# A nanobody against an archaeal RelE/ParE family toxin

How do you grip a surface where greasy helical side chains sit among charges, right beside a strand offering backbone hydrogen bonds? That is the chemical problem at this site on an archaeal RelE/ParE family toxin, from a type II toxin-antitoxin system. Every structure and binding effect here is computed, with nothing measured.

Here is the target, possibly one domain of the protein: MTFTVTLASQPRKFIKKLSEPNLARVFKKLDALSSNPLPKGAKIVEGRREKTYRVRAGDIRILYTVFWEEKVVLISIIDRRPTAYR

And here is the starting nanobody: QVQLVESGGGSVQAGGSLRLSCAASGSTSSIKTLGWFRQAPGKEREGVAALVPYDGSTYYANSVKGRFTVSLDNAKNTVYLQMNSLKPEDTALYYCAAVDEYLFGLAPERNYDYWGQGTQVTVSA

A model of the two together, with the target as the first chain:
Amino acid sequence: MTFTVTLASQPRKFIKKLSEPNLARVFKKLDALSSNPLPKGAKIVEGRREKTYRVRAGDIRILYTVFWEEKVVLISIIDRRPTAYR
Amino acid sequence: QVQLVESGGGSVQAGGSLRLSCAASGSTSSIKTLGWFRQAPGKEREGVAALVPYDGSTYYANSVKGRFTVSLDNAKNTVYLQMNSLKPEDTALYYCAAVDEYLFGLAPERNYDYWGQGTQVTVSA
């Protein structure tokens, strides 16, 4: 079963700011979602109008909605958690 | 701004192989997803294979998985479709397509902006 993963406006802008290693991490996750939109570790995000799931690529979180009939995964937000002290 | 030219089509017996080429020219650095489509007479155009050049991800229709391979030669700006173990039902006009958006998976034709004119593949029983 195959889904088309596509990016909304915010994610398209955000990925332009990522370093090459982080961009590769994100793309690996997006590719995995095209095969299975509900992988291990996907979590439901509360308080969104549409049913929204979240996966992580390191400290980057990826929020998305699945349109099951159209077989589309729409990436709505990609962002980074603030770095903790080291 | 992007031009696509397919070649390599022809006639072959069932079980044979063909390699299609799609040469890209123009603003090729903007291309983020490439696809191969086919249309048999009286049928809708369907996606066959796709490739994301940045990370080399590839996607295939179930009907061709294991028989067809898409690949890219960056130096020549040319994408290939290696078609092995060809069947009569693979007979179609084959199109190369491109878009300046990242698409992960086998996306429908409406997601692609640039198209070649097609190359005919005919597989006889």

Numbering runs sequentially along each chain, without an antibody scheme. We compare each mutant with the parent sequence, meaning the best design so far.

## Around the helix and the strand

We begin with S57Y and G105N together. The binder's Ser57, in CDR2, grazes the target's Asp31, while Gly105, in CDR3, brushes the target's Phe3 and Ser34. This mutant is expected to be a weaker binder, and it yields no reliable complex. Both residues grow, so crowding is plausible, but we cannot tell which matters.

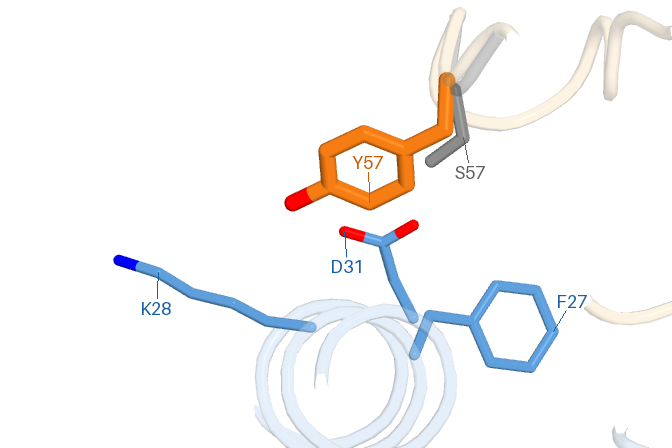
S57Y laid onto the parent's pose near Phe27, Lys28 and Asp31, with the old side chain gray, the new one orange and target residues blue. Only one of the repeated predictions is pictured each time, with dashes for its possible hydrogen bonds; the text counts only contacts that most of the models share.

Now E101R, which reverses the charge of a CDR3 glutamate with no steady target contact. It is predicted to be very damaging. No dependable pose emerges, and the contacts don't explain why.

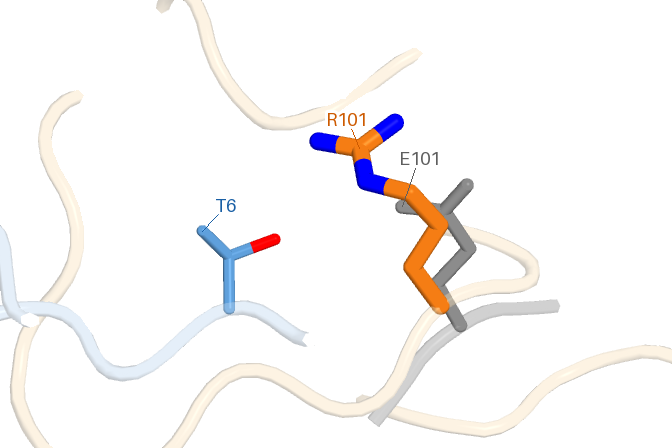
E101R near the target's Thr6.

The binder's Leu106 lightly touches the target's Thr2 and Thr4. With L106I, we get what is expected to be a much weaker binder, with an uncertain placement. Perhaps branching next to the backbone disturbs this stretch of CDR3.

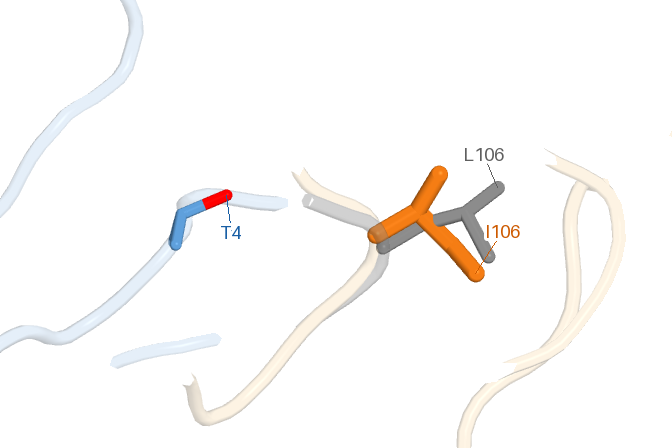
L106I beside the target's Thr4.

Y59F removes the hydroxyl from a CDR2 tyrosine that rests against the target's Asp31 and hydrogen bonds to it. The mutation is predicted to be severely damaging. The model cannot settle on a pose, probably because the carboxylate loses its hydrogen-bond donor.

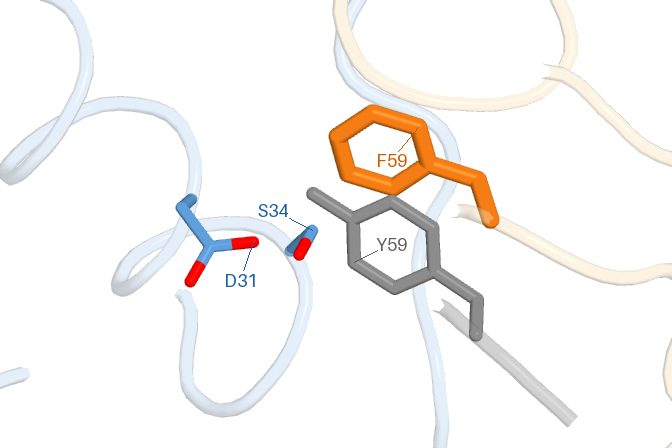
Y59F with the target's Asp31 and Ser34.

Nearby in CDR2, Asp55 only skims the target's Phe27. D55T is expected to be a much stronger binder, and becomes the parent sequence. Thr55 sits against the ring, which presumably prefers a neutral neighbour with a methyl group to a carboxylate.

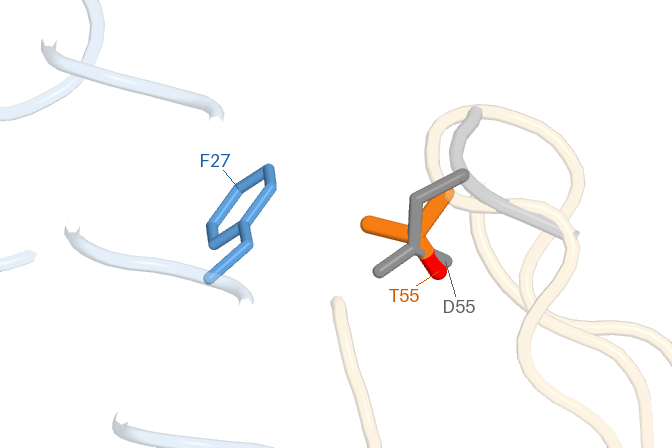
D55T beside the target's Phe27.

## The CDR3 loop

The binder's Phe104 makes a backbone-to-backbone hydrogen bond with the target's Val5 and nestles among Val5, Phe27, Leu30 and Asp31. F104L is predicted to be highly damaging. Leucine keeps the backbone bond and the hydrophobic neighbours but loses Asp31, suggesting that it fills this space less completely.

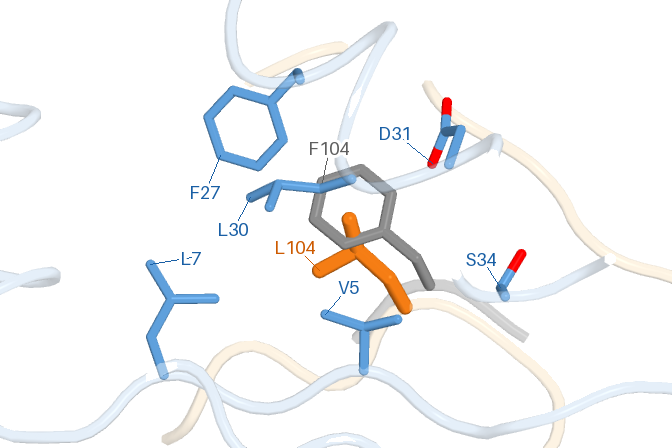
F104L among the target's Val5, Leu7, Phe27, Leu30, Asp31 and Ser34.

P108S replaces a binder proline that just reaches the target's Thr4. This is predicted to be tolerated, with no real gain, so the parent sequence stays. Serine makes no lasting contact, and the binder's Tyr59 stops leaning on Asp31. Position 108 seems peripheral.

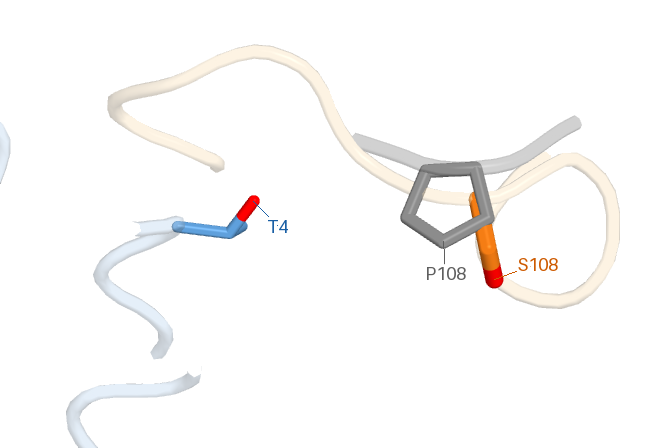
P108S near the target's Thr4.

F104K puts lysine where the binder's ring meets the target's Val5, Phe27, Leu30 and Asp31. We are left with what is expected to be a far weaker binder, and no trustworthy pose. Even with Asp31 nearby, a charge is probably costly in such greasy surroundings.

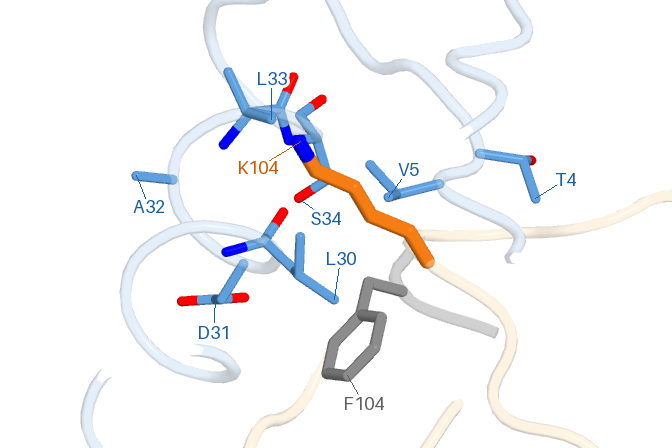
F104K laid onto the parent's pose, near the target's Val5, Leu30 and Asp31.

## The charged helical residues

Next we combine Y54R and E101R. In the current parent sequence, the binder's Tyr54 lies against the target's Leu23 and Phe27, and Glu101 now forms a salt bridge with the target's Arg12. The pair is predicted to be advantageous, and both mutations carry forward.

Arg54 forms a salt bridge with the target's Glu20 and keeps Phe27, while Arg101 only grazes Arg12. The new bridge is a tempting explanation, since E101R alone fared badly. But that was in a different parent, and Y54R is never tested alone, so the credit belongs to the pair.

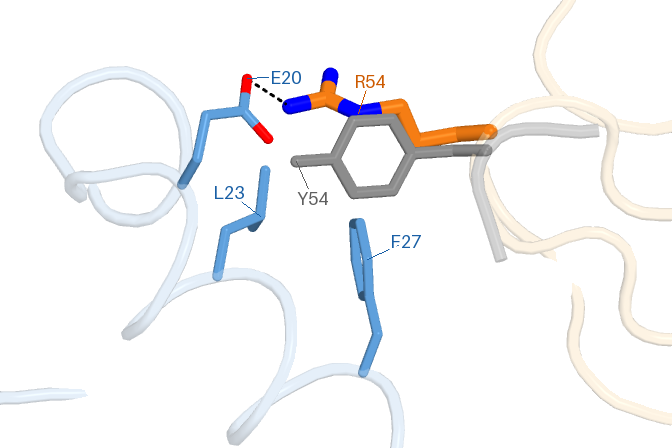
Y54R with the target's Glu20, Leu23 and Phe27.

Back to the binder's Ser57, in slight contact with the target's Asp31. S57N is predicted to be tolerated and about neutral, so we do not keep it. Asparagine lies more fully against Asp31, but that extra contact apparently adds little.

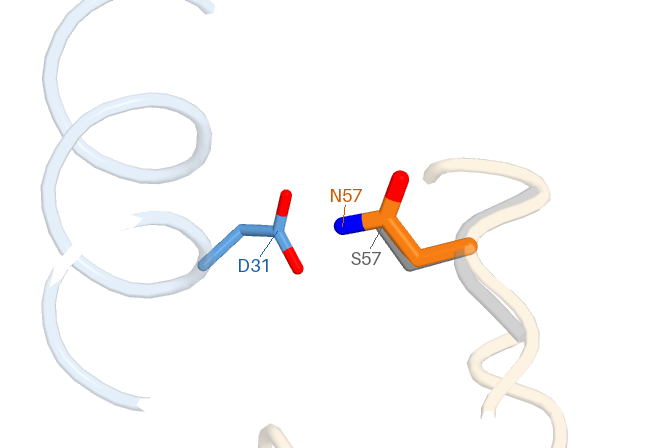
S57N beside the target's Asp31.

## The strand and the neighbouring hydrophobic patch

The binder's Ala107 rests on the target's Thr4. A107K is expected to be a far weaker binder, with no convincing bound arrangement. A long, charged side chain may not fit where a methyl group sat.

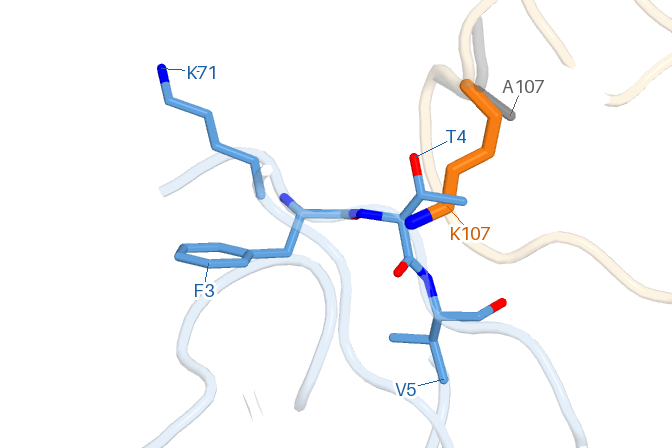
A107K laid onto the parent's pose, near the target's Phe3, Thr4, Val5 and Lys71.

What about G105S, at the binder glycine that brushes the target's Phe3 and Ser34? It is predicted to be strongly damaging, and the pose becomes unreliable. The loop may need glycine's backbone freedom or its lack of bulk, which would also fit the earlier mutant containing G105N.

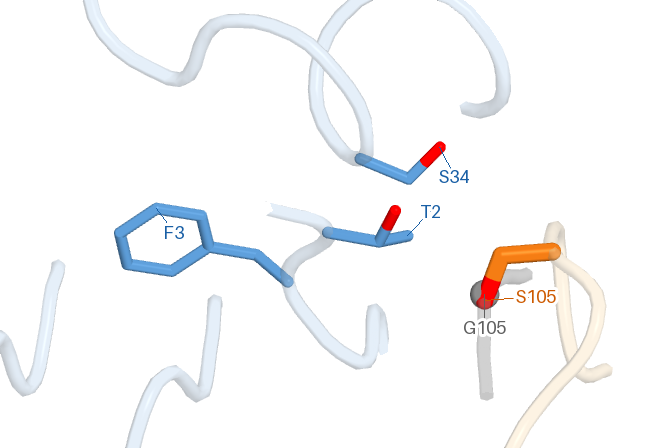
G105S with the target's Thr2, Phe3 and Ser34.

F104Y adds a hydroxyl to the binder ring enclosed by the target's Val5, Phe27, Leu30 and Asp31. This mutant is expected to be a much weaker binder. It finds no secure pose, so being aromatic seems insufficient, and the hydroxyl may lack room or a partner.

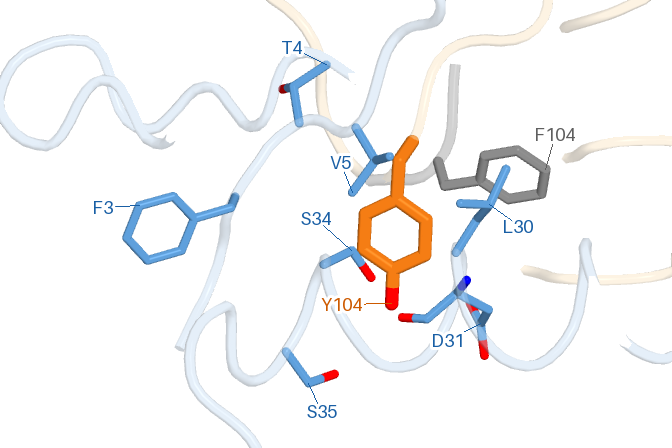
F104Y laid onto the parent's pose, near the target's Val5, Leu30, Asp31 and Ser34.

The binder's Tyr102 spans the target's Ile15 and Phe27. Changing it, in Y102L, is predicted to be very damaging. Leucine keeps Phe27 but loses Ile15, likely because it is too short to cover both.

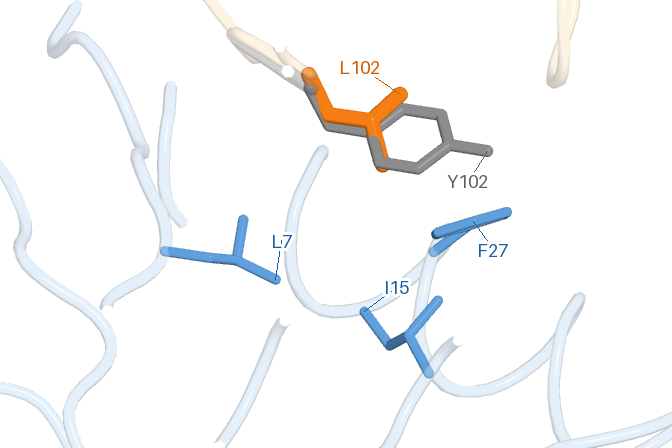
Y102L with the target's Leu7, Ile15 and Phe27.

Next door, the binder's Leu103 skims the target's Thr4, Val5 and Thr6. L103F is expected to be a stronger binder, and it becomes the parent sequence. The ring lies across Thr4 and Thr6, and the binder's Tyr102 gains a backbone hydrogen bond to Thr6. The broader side chain may seat the loop better on the strand. That seems to outweigh Ala107 losing its contact with Thr4, and Arg101 coming close to the like-charged Arg12.

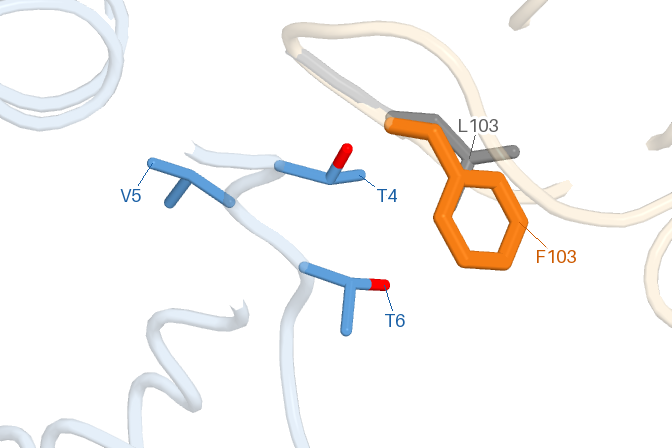
L103F over the target's Thr4, Val5 and Thr6.

With that ring in place, we revisit F104L. The binder's Phe104 still bonds to the backbone of the target's Val5 and contacts Val5, Phe27, Leu30 and Asp31. The mutation is predicted to be severely damaging, this time without a reliable pose. A phenylalanine at 103 apparently cannot substitute for the one at 104.

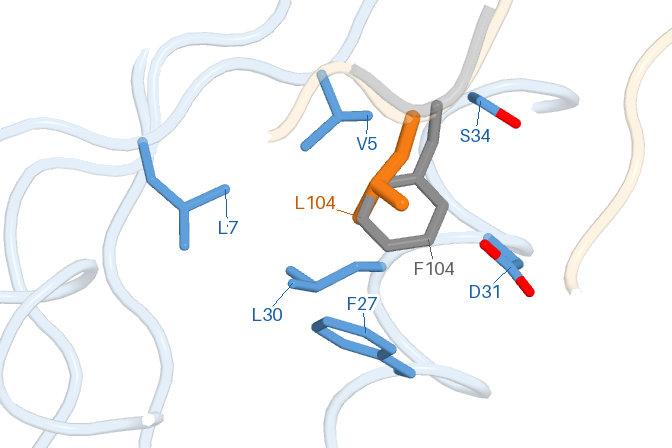
F104L in the Phe103 parent, among the target's Val5, Leu7, Phe27, Leu30, Asp31 and Ser34.

## What this target wants

The best design overall carries Y54R, D55T, E101R and L103F. It is expected to be a much stronger binder than the starting nanobody, and its interface is predicted with confidence.

Its sequence is: QVQLVESGGGSVQAGGSLRLSCAASGSTSSIKTLGWFRQAPGKEREGVAALVPRTGSTYYANSVKGRFTVSLDNAKNTVYLQMNSLKPEDTALYYCAAVDRYFFGLAPERNYDYWGQGTQVTVSA

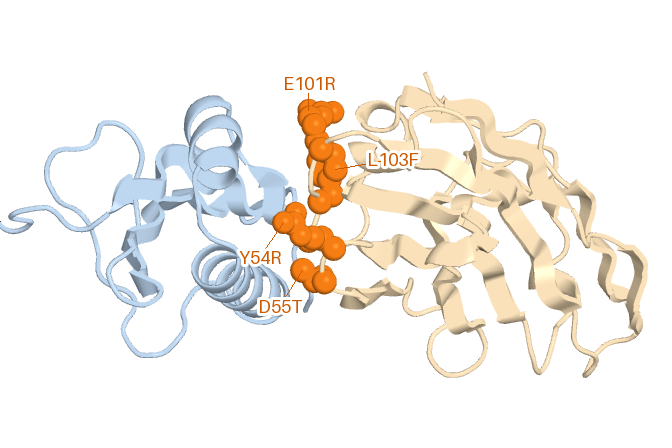
The final complex, with the target pale blue, the binder pale orange and side chains that differ from the start as orange spheres.

The predictions favor a CDR3 that follows the target's strand, with backbone hydrogen bonds from Tyr102 to Thr6, Phe104 to Val5 and Leu106 to Thr4. They favor phenylalanine at 104 between strand and helix, tyrosine at 102 reaching Ile15 and Phe27, and a broad ring at 103 over the threonines.

In CDR2, they favor neutral threonine at 55 against the target's Phe27 and the Tyr59 hydroxyl for Asp31. Arginine at 54 pairs with the target's Glu20, though its support comes only together with Arg101, which sits near a like charge. Asparagine at 57 and serine at 108 make little difference.

What the predictions discourage is leucine at 102, leucine, lysine or tyrosine at 104, any side chain tried at 105, isoleucine at 106 and lysine at 107. Along this stretch of CDR3, even chemically modest mutations can carry a large predicted cost.